Researcher: The target is a bacterial HicB family antitoxin from a type II toxin-antitoxin system.

Target sequence: MTHTYTALIQQRGEWWVGRIQEIPSVNCQEKTRDELLDTLKITLGEILEINRKEAISLAENGYQAIAVQL

Starting nanobody: EVQLVESGGGLVQPGGSLRLSCAASGRTSGLQLMAWYRQAPGKGRELVAGINNDGDRNYADSVKGRFTISRDNAKNTLYLQMNSLRPEDTAVYYCAATYLWLALPSLYDSRVFFYWGQGTLVTVSS

Structure prediction before any mutation:
């Protein structure tokens, strides 16, 4: 299981904006830095679960789940 | 962490009007994109209208000029004003929301929305 992701964050005017480097579709904004980090964490979790469910659905019956080390 | 509850559906004659509401509760700070989808019996869920945090709006071609999406940030409520209703507007209408900060064309990919209401039925029939 991947345990660490990289958030790229910056302040743009009144807003804090950020995205997950490894999964760039996770892109959020909040009024404070702490809120942004919290929202990125929540949103990353949701995207990972959606991706997990979609992959299982596409695999059809009889698939095997095997860990892949990088 | 966000709950969405739709209301305002019902039975209406062709040409009539309805106003749908979607009350958002829970961790609503940071929601960037909200939308109305609908699903007619035996059909897939389709985009009706969406609105981003800046107030920019997008509408499906089939509802342009008849439906208006709006949002009251103080009440955390999304609205859909439906005028000139037609029998083909009959569907369950769903409210959807996401924290993702995305351009409006992303509305057409329902997978970007993490939070969905239970739906409210709109029936347009004589």
């Amino acid at each position: 299981m991947t345990h660490t992701y990289t958030a790229l964050i910056q302040q743009r005017g009144e807003w804090w904006v950020g995205r997950i480097q490894e999964i760039p579709s996770v892109n959020c904004q909040e009024k404070t830095r702490d809120e942004l980090l919290d929202t990125l964490k929540i949103t990353l979790g949701e995207i990972l679960e959606i991706n997990r469910k979609e992959a299982i659905s596409l695999a059809e019956n009889g698939y095997q789940a095997i860990a892949v080390q990088l | 962490e966000v709950q969405l509850v739709e209301s305002g559906g019902g039975l209406v004659q062709p040409g009539g009007s309805l106003r749908l509401s979607c009350a958002a509760s829970g961790r609503t700070s940071g929601l960037q994109l909200m939308a109305w989808y609908r699903q007619a019996p035996g059909k897939g869920r389709e985009l009706v209208a969406g609105i981003n945090n800046d107030g920019d709006r997008n509408y499906a071609d089939s509802v342009k000029g008849r439906f208006t999406i709006s949002r009251d940030n103080a009440k955390n409520t999304l609205y859909l004003q439906m005028n000139s209703l037609r029998p083909e507007d009959t569907a369950v209408y769903y409210c959807a929301a996401t924290y993702l900060w995305l351009a409006l064309p992303s509305l057409y990919d329902s997978r970007v929305f993490f939070y969905w209401g239970q739906g409210t039925l709109v029936t347009v029939s004589s």

Modeller: All structures here, and all verdicts on whether binding rises, falls or holds, are computed rather than measured.

Researcher: With each chain numbered sequentially, the first step makes the binder replacements S29N, Q32N and Y99W. S29 hydrogen-bonds to target E30, Q32 to target Q29, and Y99 rests against target T39 and I42. What happens?

Modeller: The variant is a poorer predicted binder. It has no reliable pose, and the three effects cannot be separated.

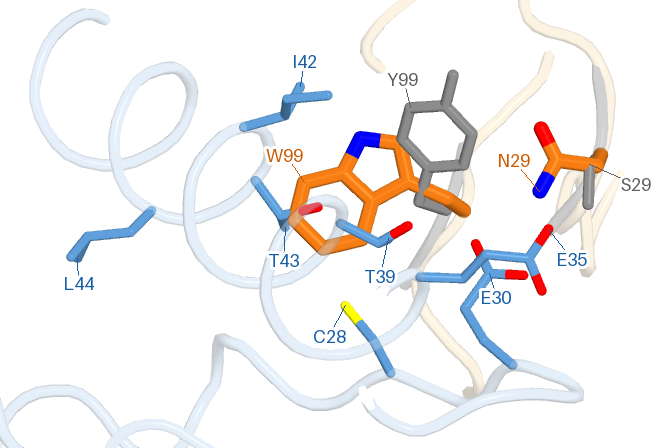
Y99W and S29N are overlaid on the parent pose near target E30, T39 and I42, with old side chains gray, new ones orange and target residues blue. In every panel, a dashed line is a polar contact in that particular model; only those that persist from model to model count as bonds in the text.

Researcher: What about S29R alone, replacing the serine bonded to target E30?

Modeller: Predicted binding is about level, so the parent sequence stays. Arginine forms salt bridges with target E30, E35 and D38, and binder Y115 engages target E46. The cost of shedding water from these charges may offset the added contacts.

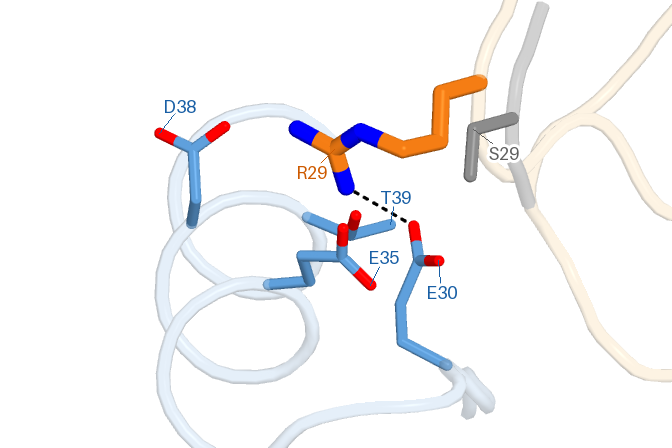
S29R is shown with target E30, E35 and D38.

Researcher: And Y99H, where tyrosine lies against T39 and I42 on the target helix?

Modeller: That gives a predicted loss, with an uncertain pose. The smaller, more polar ring may cover this patch less well.

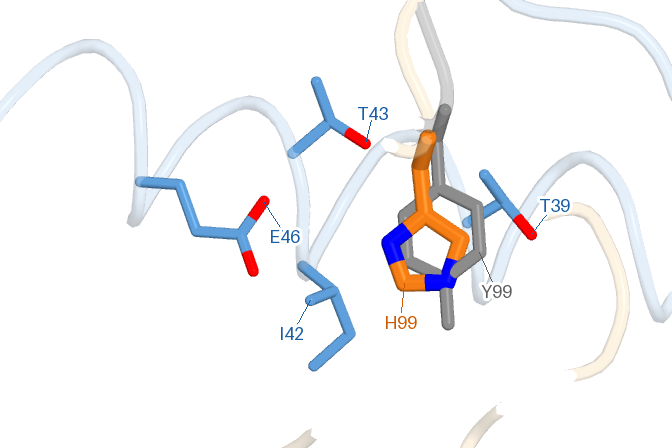
Y99H appears beside target T39 and I42.

Researcher: Next come R27A, F114K and Y115S. Binder R27 forms salt bridges with target E30 and D38, F114 covers target T43, E46, I47 and I50, and Y115 grazes that helix.

Modeller: Predicted binding falls, and no dependable pose emerges. Removing both charge pairing and aromatic packing could explain it.

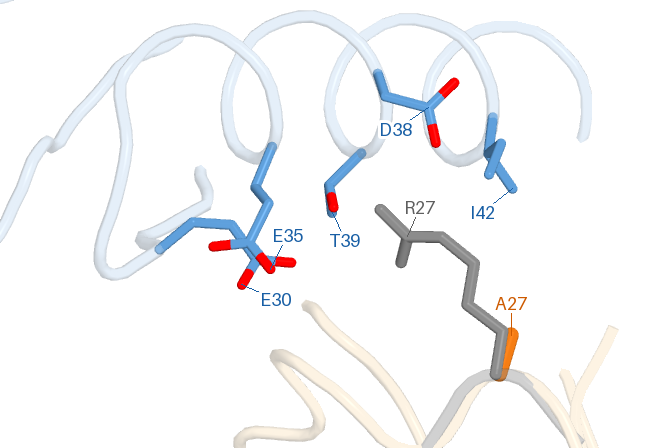
R27A is overlaid on the parent pose near target E30 and D38.

Researcher: What does W101I do? This CDR3 tryptophan touches target V17, N27, C28 and Q29, and pairs backbones with N27.

Modeller: It makes a better predicted binder, which becomes the parent sequence. Isoleucine keeps the backbone pairing and the packing along target N27 to Q29, though binder R27 loses its bridge to target D38. A beta-branched side chain may favor the extended shape needed beside a strand.

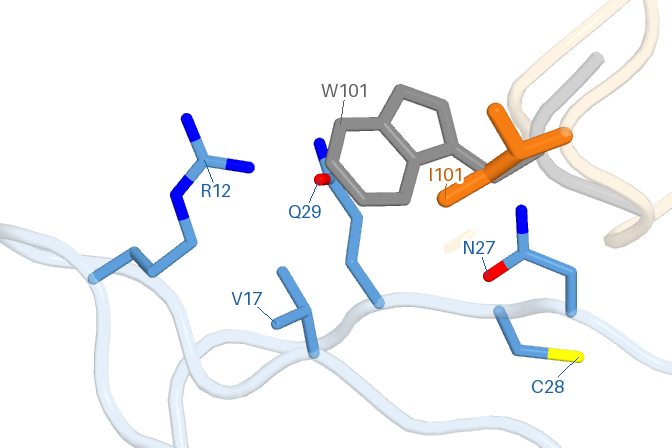
W101I is shown with target V17, N27, C28 and Q29.

Researcher: And V112L, at a valine with no lasting target contact?

Modeller: A large predicted gain, and it is carried forward. Leucine only brushes target I47 and I50. Binder R27 regains target D38 and T39, and Y99 gains packing against target I42, while F114 loses target I50. The loop may settle better, but leucine's own contacts hardly explain the size.

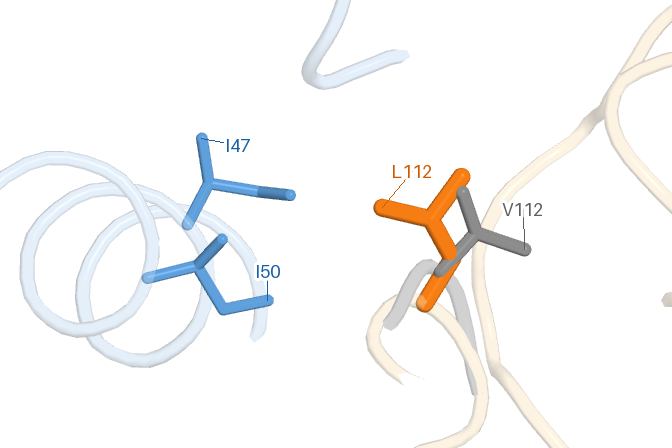
V112L appears near target I47 and I50.

Researcher: Now L100W, R111S and F114N. L100 contacts target T43 and I47, R111 meets target I50 and pairs with E54, and F114 touches target T43 and E46.

Modeller: The predicted loss is large, and the pose unresolved. Crowding, lost packing or the missing salt bridge could each contribute.

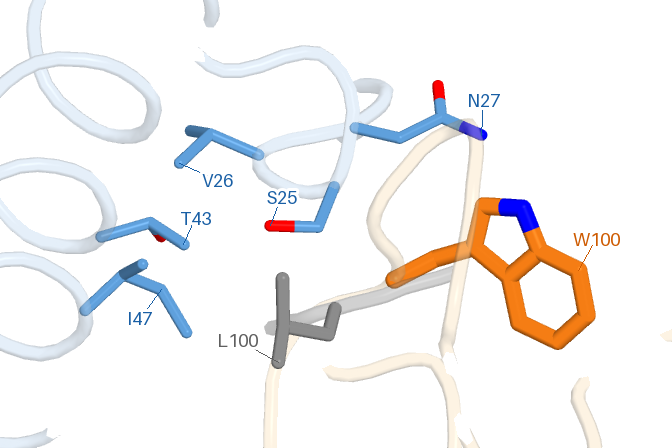
L100W is overlaid on the parent pose near target V26, T43 and I47.

Researcher: What about F114L alone, against target T43 and E46?

Modeller: It is a much poorer predicted binder. Leucine touches the same residues, while binder R27 loses its bridge to target D38. A flat ring may fit the helix better, though the local contacts leave this unexplained.

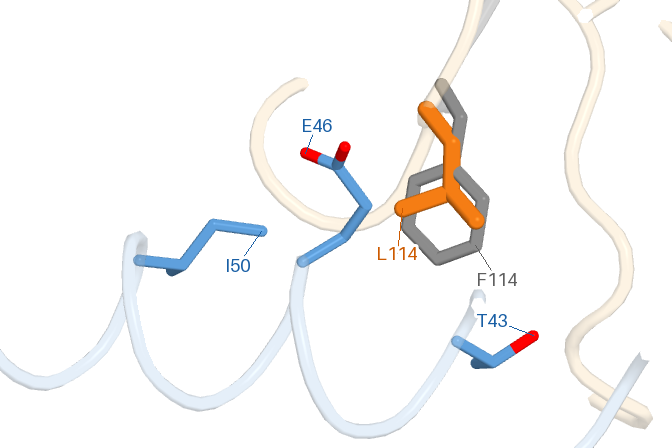
F114L is shown with target T43, E46 and I50.

Researcher: Suppose F114L comes with Q32L and L100H. Q32 hydrogen-bonds to target Q29, and L100 sits against target T43 and I47.

Modeller: Predicted binding drops sharply, without a trustworthy pose. F114L is costly alone, so the others' share is unknown.

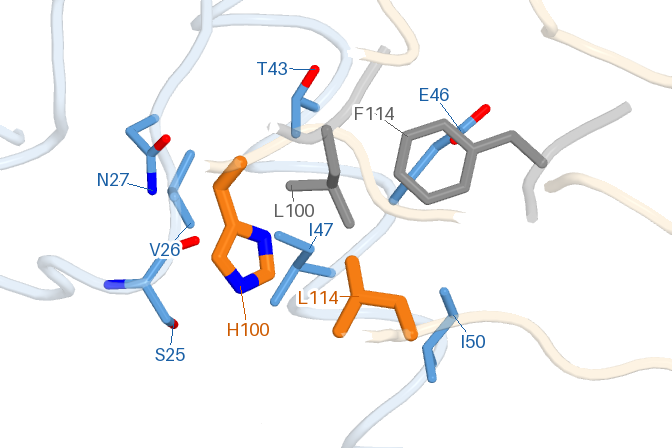
L100H and F114L appear beside target T43, E46 and I47.

Researcher: How does I101F fare, replacing the isoleucine along target N27, C28 and Q29?

Modeller: It brings a large predicted loss. Backbone pairing survives, but contact with target C28 goes. The ring probably fits this strand less closely than isoleucine.

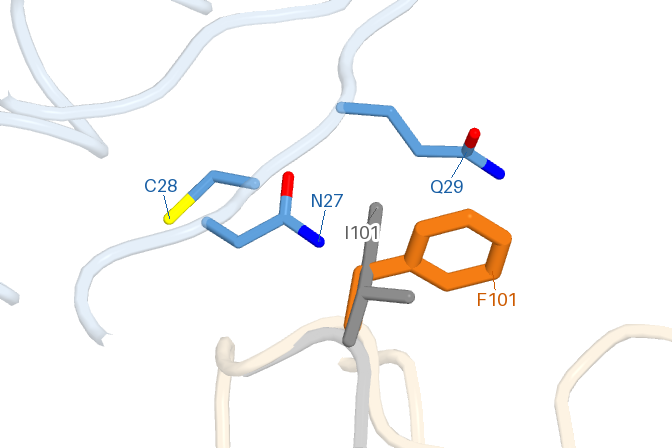
I101F is shown along target N27, C28 and Q29.

Researcher: And L100T, at the leucine touching target T43 and I47?

Modeller: This is a far poorer predicted binder whose placement is uncertain. Threonine is shorter and more polar, so it probably gives up hydrophobic packing.

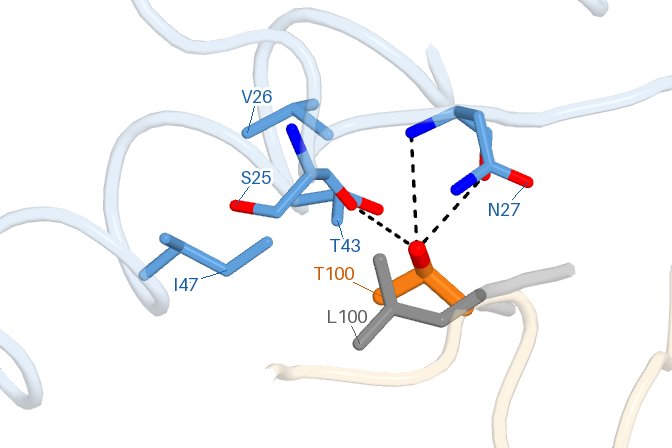
L100T appears near target V26, T43 and I47.

Researcher: The next step combines Q32Y, N53R and Y99R. Q32 bonds to target Q29, N53 skims target W15 and Q29, and Y99 covers target T39 and I42.

Modeller: The result is a large predicted loss. Y32 touches target Q29, R53 engages target W15 and Q29, and R99 bridges to target E30. However, binder residues 27 and 99 lose target I42, and F114 loses target T43. The new polar contacts may not repay the lost helix packing.

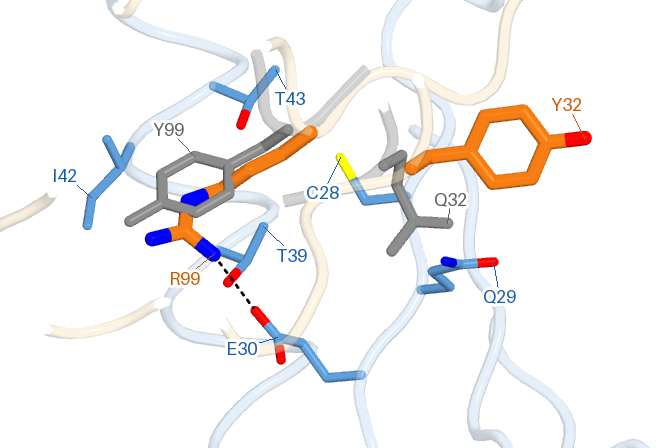
Y99R and Q32Y are shown with target Q29, E30, T39 and I42.

Researcher: What about I101Q, where isoleucine lines target N27 to Q29?

Modeller: Predicted binding is much weaker. Glutamine keeps the backbone pairing and hydrogen-bonds to target Q29, but loses C28, and binder R27 releases target D38. This again suggests a preference for a compact, branched hydrophobic residue.

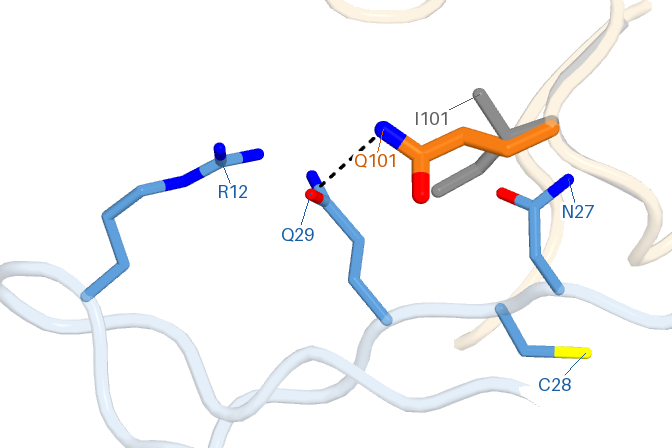
I101Q appears along target N27, C28 and Q29.

Researcher: Now S29G, Q32Y and R57A. S29 bonds to target E30, Q32 to target Q29, and R57 has no persistent target contact.

Modeller: Together they give a predicted gain, and all three enter the parent sequence. G29 grazes target W15 and E30, Y32 leans on target Q29 without hydrogen bonds, and A57 stays clear. Binder R27 loses target D38, T39 and I42 as bridging or packing partners. These contacts don't explain the gain, and no single replacement can be credited.

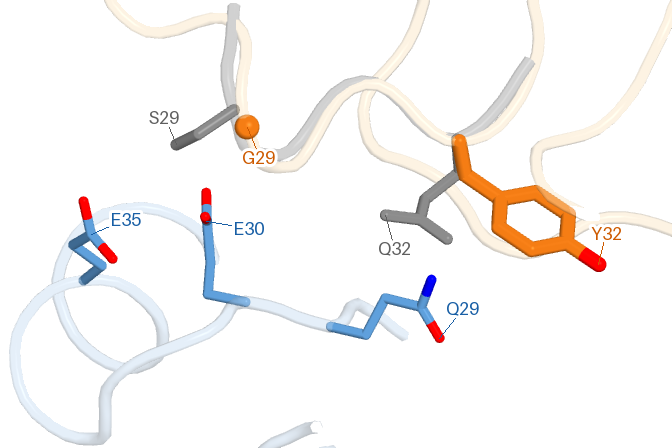
Q32Y and S29G are shown with target Q29 and E30.

Researcher: How about R27T, G29V and I101A? Binder R27 bonds to target E30, E35 and T39, G29 skims target W15 and E30, and I101 lines the target strand.

Modeller: They make a much poorer predicted binder with no credible pose. Lost polar bonds, reduced strand packing or a stiffer loop may be responsible.

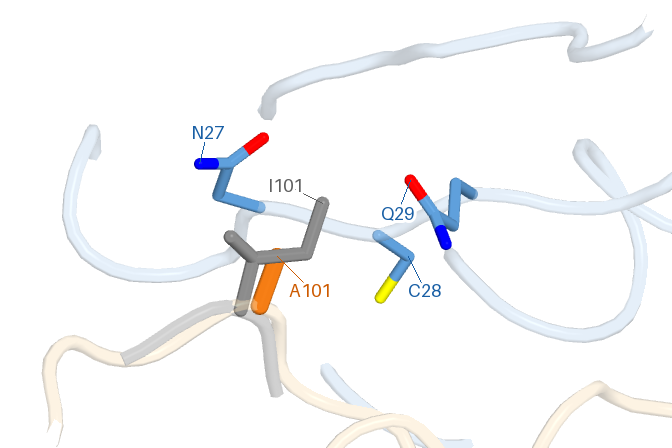
I101A is overlaid on the parent pose beside target N27, C28 and Q29.

Researcher: What does Y99H do in this parent sequence, where tyrosine still covers target T39 and I42?

Modeller: Here the predicted loss is large. Histidine keeps target T39 but misses I42, although binder F114 picks up target I47. Covering the hydrophobic I42 seems to matter.

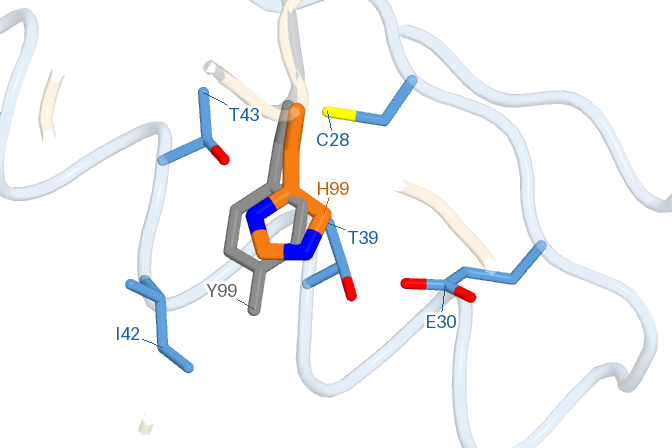
Y99H is shown with target T39, I42 and T43.

Researcher: And G30L, Y99A and F114L? Binder G30 bonds through its backbone to target E30, Y99 touches target T39 and I42, and F114 touches target T43 and E46.

Modeller: Predicted binding falls steeply, and the pose is unsettled. Removing both rings from the helix is a plausible cause, with G30L's share unknown.

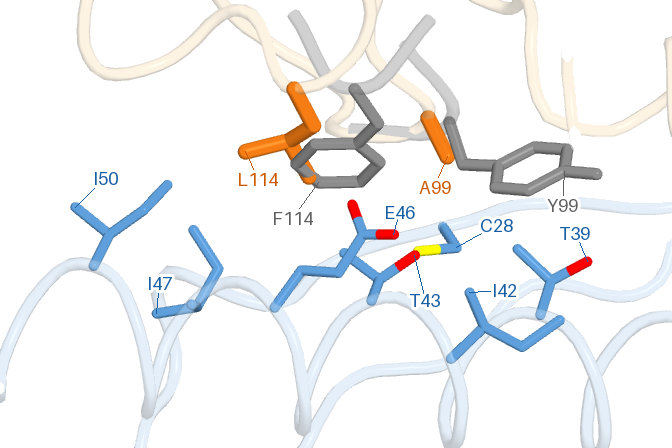
Y99A and F114L appear beside target T39, I42, T43 and E46.

Researcher: Which design ranks highest overall?

Modeller: The one carrying S29G, Q32Y, R57A, W101I and V112L. It is a far better predicted binder than the start, with a confidently modelled interface.

Its sequence: EVQLVESGGGLVQPGGSLRLSCAASGRTGGLYLMAWYRQAPGKGRELVAGINNDGDANYADSVKGRFTISRDNAKNTLYLQMNSLRPEDTAVYYCAATYLILALPSLYDSRLFFYWGQGTLVTVSS

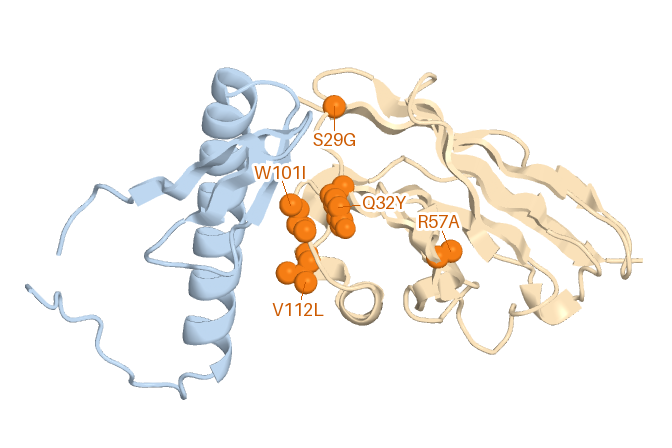
The whole complex shows the target in pale blue and the binder in pale orange, with side chains that differ from the start as orange spheres.

Researcher: What does this target want from a binder?

Modeller: The predictions favor a CDR3 that packs against both strand and helix. Binder position 101 pairs backbones with target N27 and prefers isoleucine to aromatics or glutamine. Along the helix, they favor tyrosine at 99 against target T39 and I42, leucine at 100 against target T43 and I47, and phenylalanine at 114 against target T43 and E46. Leucine beats valine at 112 despite little contact.

At the edges, binder R27 and R111 pair with target E30 and E54, G30 bonds to target E30, and Y32 rests on target Q29, though none is varied alone. The predictions argue against smaller or more polar residues at 99, 100 and 114, and against trading that packing for extra salt bridges.